# Side-chain substitutions in a minibinder against a fungal dioxygenase-domain protein

The target is an intradiol ring-cleavage dioxygenase domain-containing protein from Agaricomycetes. Its binding site consists of a helix and the loops and short helical stretches around it. All structures and binding effects described here were calculated, and none was measured.

Target sequence: MAGFVSAYPTEKAEGLVTRDCSAEIERFNLARREKRGHLKRSLYSNMQNLTCVLSPEVPKQNYVAGAPLQSDVIDGQEGVLLVLDVGILDVTTCQPMPNALVEIWSTNAFGDYGSFLRGATVSESNGIAEFQTIFPGFTSTSANHINIAVHSGSSMTSSTSHNGQLFFTDKWTYIVGMYPPYDQNTHTWIFNDNDSNYAAASQAGFDPIVDLLSIQDDWPQGIVGYITVGINPNNKVN

Starting binder sequence: MAGNMTPEQMVRFMKSILGDDDFDVDSDNLDDILNNEEVMLKILKKLKKSGDEEKIRIFYSILIDNDVSFDILRALAKYARQ

Folding the sequences together gives this model.
Amino acid sequence: MAGFVSAYPTEKAEGLVTRDCSAEIERFNLARREKRGHLKRSLYSNMQNLTCVLSPEVPKQNYVAGAPLQSDVIDGQEGVLLVLDVGILDVTTCQPMPNALVEIWSTNAFGDYGSFLRGATVSESNGIAEFQTIFPGFTSTSANHINIAVHSGSSMTSSTSHNGQLFFTDKWTYIVGMYPPYDQNTHTWIFNDNDSNYAAASQAGFDPIVDLLSIQDDWPQGIVGYITVGINPNNKVN
Amino acid sequence: MAGNMTPEQMVRFMKSILGDDDFDVDSDNLDDILNNEEVMLKILKKLKKSGDEEKIRIFYSILIDNDVSFDILRALAKYARQ
Repeated sequence: MAGFVSAYPTEKAEGLVTRDCSAEIERFNLARREKRGHLKRSLYSNMQNLTCVLSPEVPKQNYVAGAPLQSDVIDGQEGVLLVLDVGILDVTTCQPMPNALVEIWSTNAFGDYGSFLRGATVSESNGIAEFQTIFPGFTSTSANHINIAVHSGSSMTSSTSHNGQLFFTDKWTYIVGMYPPYDQNTHTWIFNDNDSNYAAASQAGFDPIVDLLSIQDDWPQGIVGYITVGINPNNKVN
Repeated sequence: MAGNMTPEQMVRFMKSILGDDDFDVDSDNLDDILNNEEVMLKILKKLKKSGDEEKIRIFYSILIDNDVSFDILRALAKYARQ
């Protein structure tokens, strides 16, 4: 009755029963933070991002094929450094998933897409794909987010298993929005609750908010973002 | 710098920006100050006028580290982005 909605996508798997991965996700989330010494510095009172699986799937919006195989996607853009720790978890095994190609793309500080801030890297043996990017600039058309695509294999030609969006709290977006160069961004903010993709994920019981901690307690120098994305590697999306 | 300030240090910082111009800020309670839109806007206006970028960073870090209502954040952001 006090049901937490599992981070599972709705599954029509045949044969064996799909597992609830909550314990494995919690362990995975804690291990990544312990490695960086962040257990005492969490910005949230309880762990929120057991998975980031947007449901339903979103189209690849503003996607450009052929993004560089690079984990540092900053490409000379000014902004608040965001070290984004993306944990990939296979929901059919409840284990971290190595060798999954992860693509991200996002706006610059002014809310513009371009050839910058796009890249792909393969999840390592521990299931982590780490990127260096900037906190994205807000837009007037959607709540502030980073776009993600996760492939079932390590090649750009491997099928995509999940297309999603990684969101930030409205508080972070407002405060970063007052800091240069974001203070020159002319867009009007869209709250998360007014974004249909955020609402769909939230209604399905997922929490697509990246967990942020400041580097050295000085957030303009940089922040670390954590999120776990559960995927079904047999799922095929465009 | 700002990331390690106690609430008392934050109050002293904000009162030092206001100076003698605002005797209505008698509280030593951080939340009372942070929830006062007029005071918070006045602090930001004085900081922007002074051009002291280090103090502006400290003020924004105080916002990150504390609960500030969205009405106040909206007002501050509207001013900061003009």

The binder has 82 residues, and every higher-numbered residue named below belongs to the target. At the start, binder helix 4 lay across Lys171, Ile175, Tyr179 and Trp219, while helix 5 ran past Tyr174 and Met178 toward Trp189. Each mutant was compared with the parent sequence, meaning the best design up to that point.

## The two contact helices

Arg57Tyr/Asp67Trp/Leu76Phe caused a large fall in predicted affinity. Arg57 had rested against Tyr179 and formed a salt bridge with Asp218, which neutral tyrosine cannot do. The mutant could not be placed reliably on the target, so its contacts were unknown.

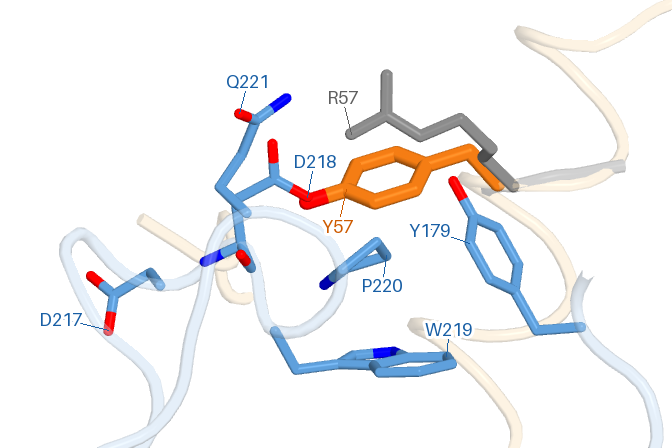
Arg57Tyr overlaid on the parent's pose near Tyr179 and Asp218, with the old side chain gray, the new one orange and target residues blue. Dashes in these pictures mark polar contacts in a single prediction; some don't hold up in repeat predictions, and the text doesn't count them.

With Tyr60Asn/Leu76Arg/Arg81Pro, predicted affinity fell steeply, and no dependable pose emerged. The substitutions removed an aromatic ring from Met178 and Tyr179, put a charge near Met178, and replaced the arginine that hydrogen-bonded to the backbone of Asn185 and His187. Any of these might have been responsible.

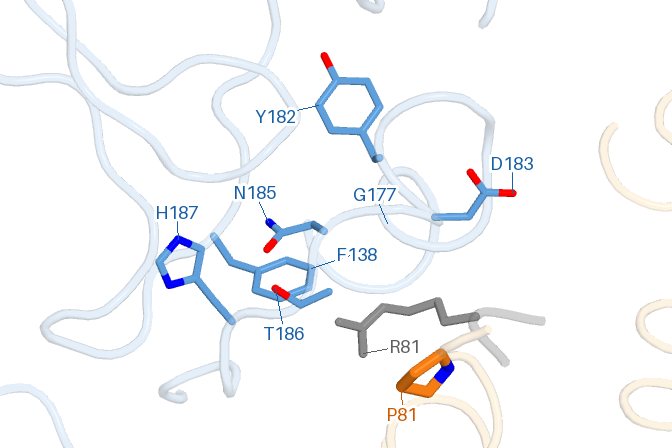
Arg81Pro with Phe138, Asp183, Asn185 and His187.

Leu73Ser/Arg81Tyr also lowered predicted affinity greatly, leaving the binding mode uncertain. Leu73 had covered Tyr174 and Ile175, a nonpolar surface that small, polar serine would probably shield poorly. Tyrosine also lacks the guanidinium group with which arginine donates hydrogen bonds.

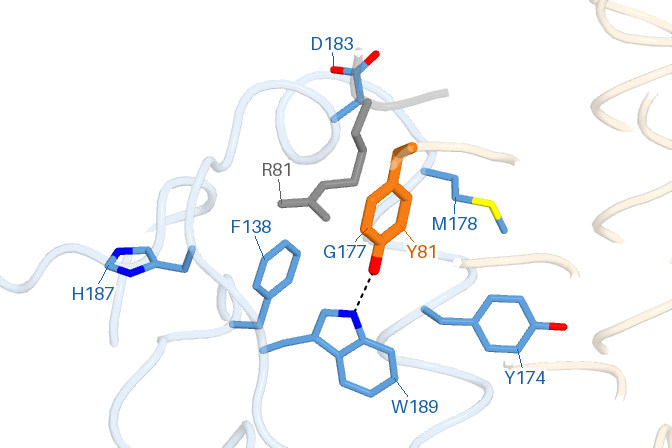
Arg81Tyr with Phe138, His187 and Trp189.

## The Trp172 patch and the Met178 surface

Predicted affinity rose with Lys49Glu/Ile64Met. Neither residue at position 49 touched the target consistently. Met64, like isoleucine, nestled against Trp172, Ile175 and Trp219 and hydrogen-bonded to Lys171 through its backbone. Its flexible, unbranched side chain may have fitted this hydrophobic patch better, although the two substitutions were not tested separately. This mutant became the parent sequence.

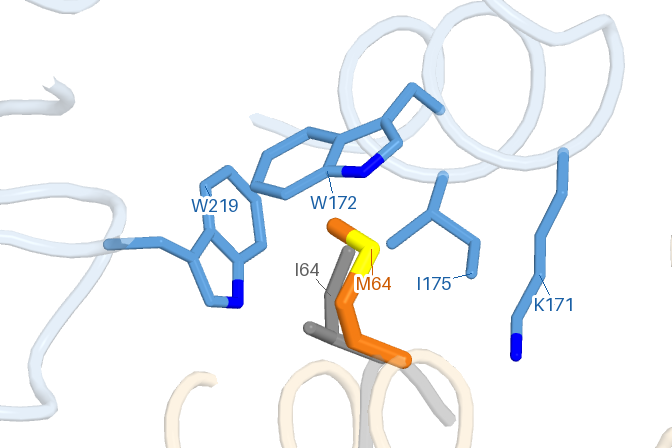
Ile64Met with Lys171, Trp172, Ile175 and Trp219.

Arg57Asp/Leu76Phe/Ala77Leu brought a sharp fall in predicted affinity. No trustworthy complex was obtained, but aspartate would be expected to repel Asp218, and the larger residues at 76 and 77 may have crowded Met178.

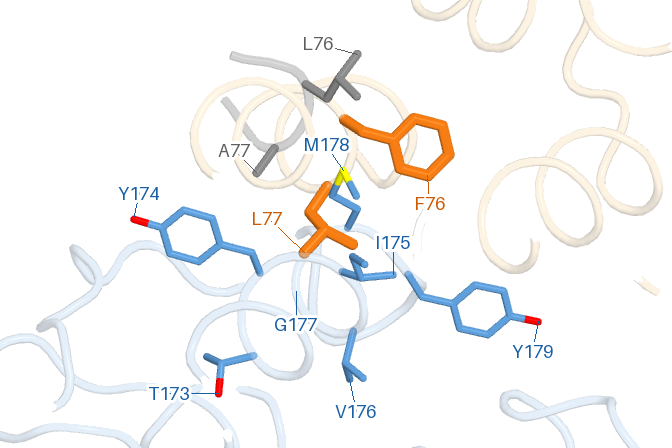
Ala77Leu and Leu76Phe overlaid on the parent's pose near Tyr174 and Met178.

For Leu63Glu/Leu73Glu/Arg74Tyr, predicted affinity dropped far below the parent's, and the pose was unresolved. Both leucines had touched Ile175, and Arg74 had touched Phe191. Burying carboxylates against isoleucine would strip them of water without offering a partner, a plausible reason for the loss.

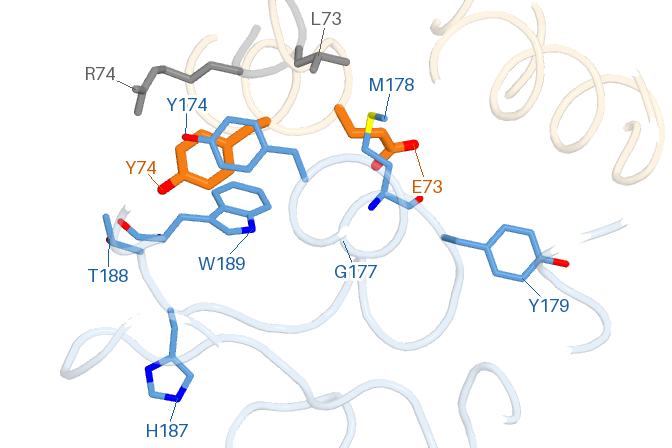
Leu73Glu and Arg74Tyr overlaid on the parent's pose near Tyr174, Met178 and Trp189.

Asp67Pro/Arg81Phe reduced predicted affinity markedly. Pro67 only grazed Lys171. Phe81 kept arginine's contacts with Phe138, Asp183 and Trp189 and added Gly177 and Met178, but lost the hydrogen bonds to Asn185 and His187. Extra packing may not have repaid that loss, though proline could also have disturbed the binder's loop.

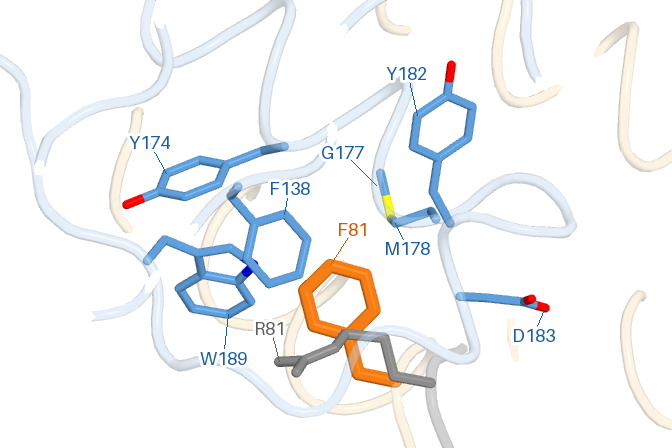
Asp67Pro/Arg81Phe at position 81, with Phe138, Met178, Asp183 and Trp189.

## Around Lys171 and Ile175

Phe70Leu/Leu73Val left predicted affinity essentially unchanged, and the parent sequence was kept. Leu70 retained the contacts with Asp170, Lys171 and Tyr174. Val73 stayed on Ile175 while exchanging Lys171 for Tyr174, which Arg74 now also reached. Smaller side chains seemed acceptable here when they remained hydrophobic.

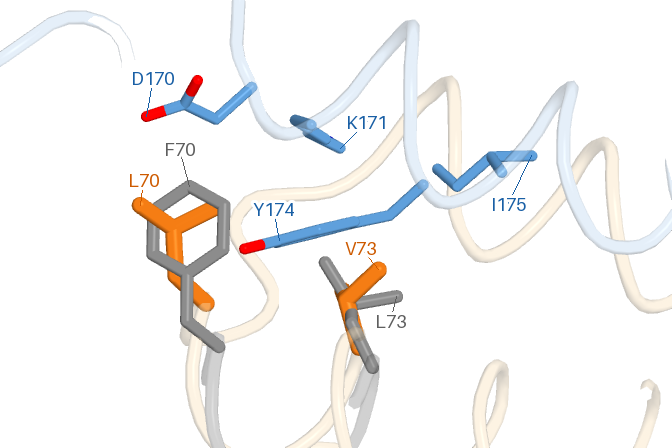
Phe70Leu and Leu73Val with Asp170, Lys171, Tyr174 and Ile175.

A large fall in predicted affinity followed Leu63Ile/Asp65Glu/Leu76Met. Ile63 preserved the contact with Ile175 and the backbone hydrogen bond to Lys171, while positions 65 and 76 stayed marginal. Leu73 lost its contact with Ile175, but this hardly explained so large an effect.

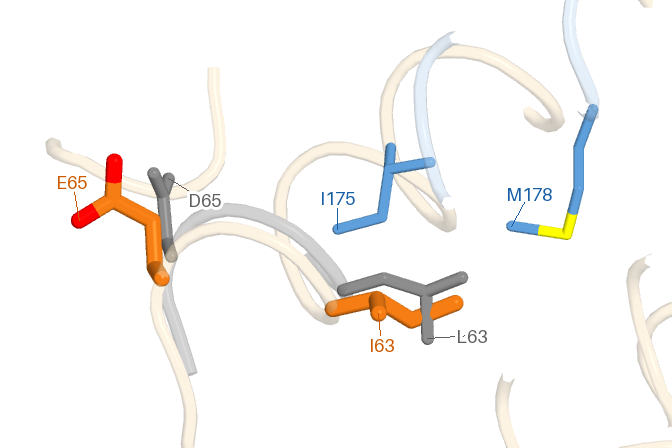
Leu63Ile and Asp65Glu with Ile175 and Met178.

Ile43Ala/Leu44Ile/Met64Glu sent predicted affinity sharply down and gave no credible pose. Glutamate presumably suited the hydrophobic patch of Trp172, Ile175 and Trp219 poorly. Positions 43 and 44 had made no lasting target contact, but changing them may have loosened the binder's own fold.

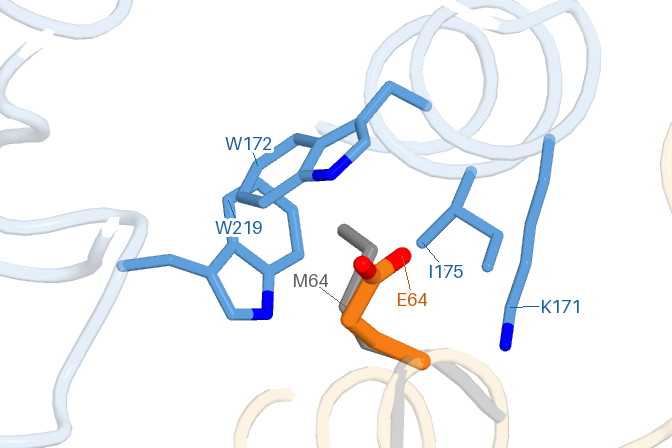
Met64Glu overlaid on the parent's pose near Trp172, Ile175 and Trp219.

## The Asp217 to Pro220 edge and the adjoining face

Ser61Val/Asp65Asn/Leu76Ile raised predicted affinity. Val61 traded serine's hydrogen bond to Trp219 for nonpolar contact with Pro220. Asn65 hydrogen-bonded to the backbone of Asp217, whereas aspartate had merely brushed Lys171, and Ile76 settled against Met178. Elsewhere, the Tyr60 backbone gained a hydrogen bond to Trp219, Phe70 reached Phe191 and Arg74 reached Tyr174, while Leu63 lost its bond to Lys171. Removing a negative charge near Asp217 and Asp218 may have helped, but no substitution could be credited alone. All three entered the parent sequence.

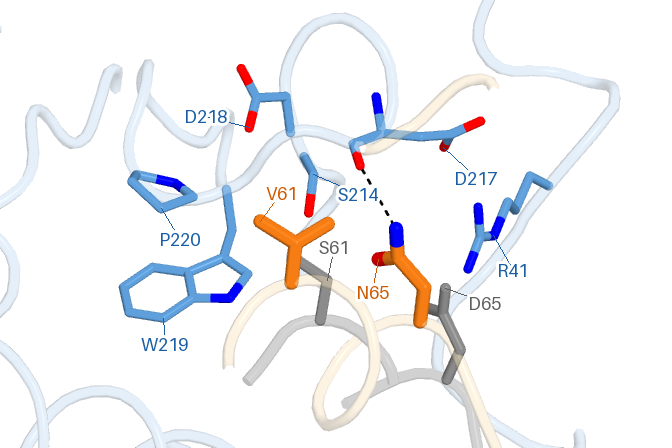
Ser61Val and Asp65Asn with Asp217, Asp218, Trp219 and Pro220.

Predicted affinity fell heavily with Ala2Asn/Val61Phe/Ile76Met. Position 2 remained peripheral, Phe61 lost Pro220, and Met76 only skimmed Met178. Leu63 regained its bond to Lys171, but the Arg57–Tyr179 contact and the Tyr60–Trp219 and Asn65–Asp217 hydrogen bonds disappeared. The bulky ring may have pushed helix 4 away from this edge.

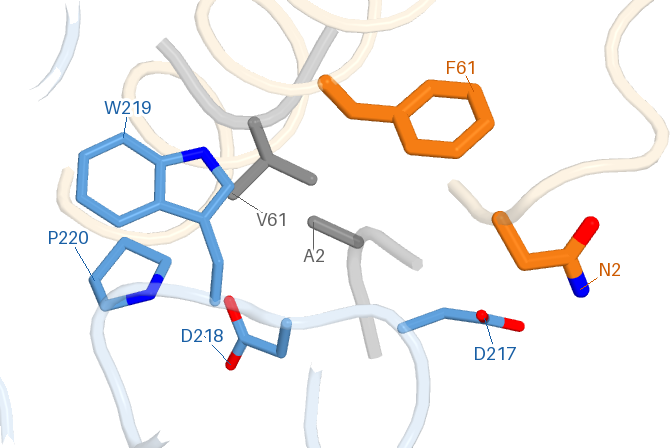
Val61Phe and Ala2Asn with Asp217, Trp219 and Pro220.

Arg57His/Met64Phe/Arg74Pro produced a steep decline in predicted affinity. His57 hydrogen-bonded to Tyr179 and Asp218 in place of the salt bridge. Phe64 occupied the same patch as methionine, but both it and Asn66 lost their backbone bonds to Lys171. Pro74 gave up Phe191 and may have strained helix 5. New interactions, including an Asp67–Lys171 salt bridge, evidently did not compensate.

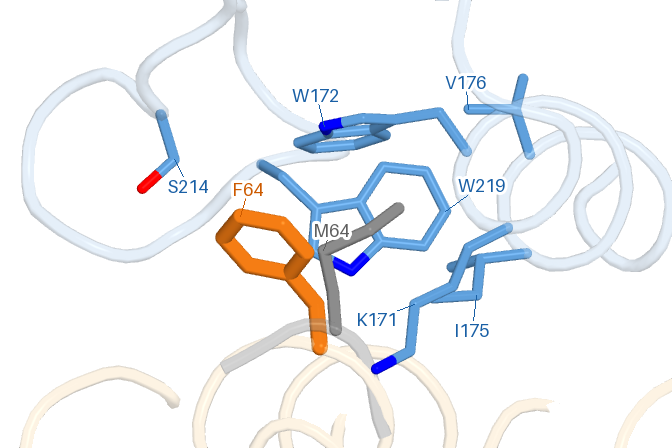
Met64Phe with Lys171, Trp172, Ile175 and Trp219.

Under Tyr60Trp/Leu63Trp/Arg74Met, predicted affinity fell substantially. Trp60 exchanged Tyr179 for Ile175, Trp63 made only glancing contact, and Met74 kept Tyr174 and Phe191. Ile76 lost Met178, and Arg81 lost Phe138 and its bond to His187, suggesting that the larger rings had shifted helix 5.

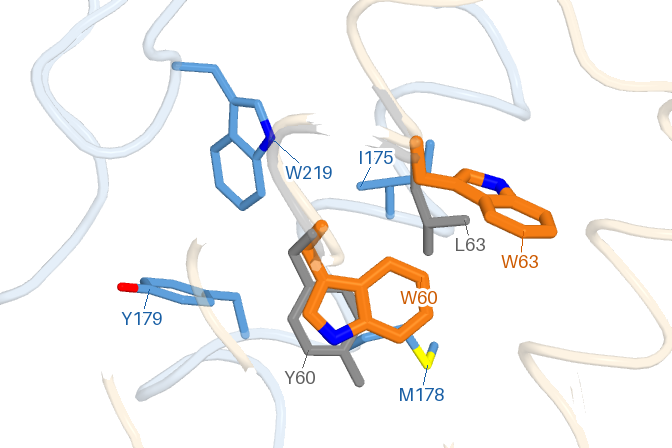
Tyr60Trp and Leu63Trp with Ile175, Met178, Tyr179 and Trp219.

Gly3Asn/Val61Met lowered predicted affinity sharply. Asn3 gained a hydrogen bond to the Asp217 backbone, but Met61 lost Pro220. The same contacts of Arg57, Tyr60 and Asn65 vanished as with Phe61, strengthening the inference that this position has little room for a large side chain.

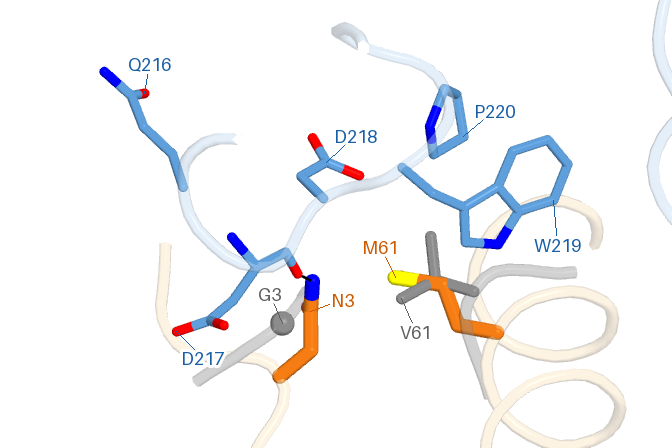
Val61Met and Gly3Asn with Asp217, Asp218, Trp219 and Pro220.

Tyr60Leu/Val61Ala/Ala77Asp caused a severe drop in predicted affinity, with no well-defined complex. The smaller residues probably offered less surface to Met178, Tyr179 and Pro220, and aspartate introduced a charge where alanine had sat against Tyr174 and Met178.

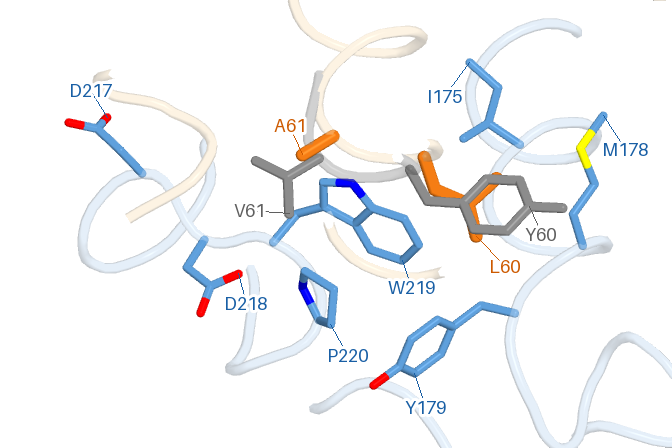
Tyr60Leu and Val61Ala with Met178, Tyr179 and Pro220.

With Met64Gln/Arg74Met, predicted affinity fell a long way. Both new residues kept their predecessors' contacts, while Leu63 gained Met178 and Ala77 lost Tyr174. These shifts explained little. Burying a polar amide among Trp172, Ile175 and Trp219 may have been costly, but Met74 could also have contributed.

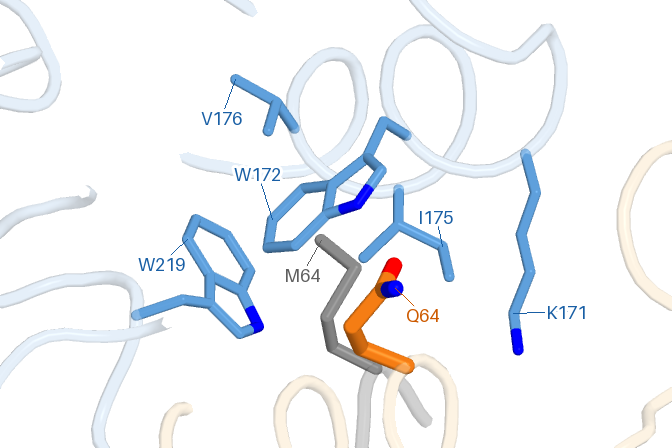
Met64Gln with Lys171, Trp172, Ile175 and Trp219.

## The interface as a whole

The best design carried Lys49Glu/Ser61Val/Ile64Met/Asp65Asn/Leu76Ile. Its predicted affinity was far above that of the starting binder, and its interface was modelled with confidence.

Final binder sequence: MAGNMTPEQMVRFMKSILGDDDFDVDSDNLDDILNNEEVMLKILKKLKESGDEEKIRIFYVILMNNDVSFDILRAIAKYARQ

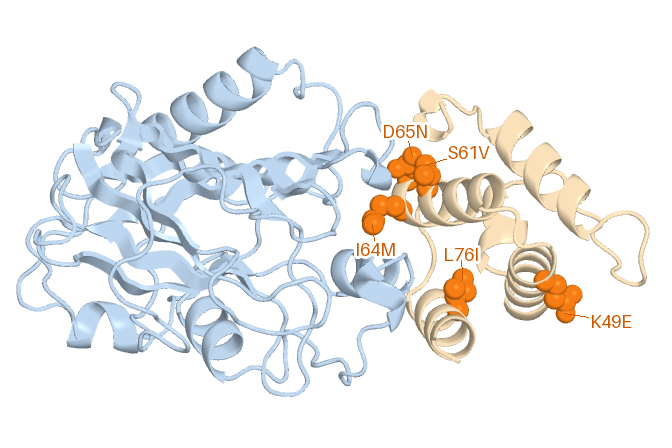
The final complex, with the target pale blue, the binder pale orange and side chains that differ from the start shown as orange spheres.

Because the substitutions came in groups, the preferences of single positions remain inferences. The predictions favored a hydrophobic center: methionine at binder position 64 against Trp172, Ile175 and Trp219, leucine at 63 on Ile175, and tyrosine at 60 across Met178 and Tyr179. Along helix 5, they favored nonpolar residues at 70 and 73, with some freedom of size, and isoleucine at 76 and alanine at 77 beside Met178.

At the edges, the favored arrangement had compact valine at 61 against Pro220, neutral asparagine at 65 bonding to Asp217, and arginines at 57 and 81 to engage Asp218 and the backbone of Asn185 and His187. The predictions argued against charged or strongly polar groups on the hydrophobic center, bulky side chains at 61 and 63, proline within helix 5, and replacing the arginines at 57, 74 or 81.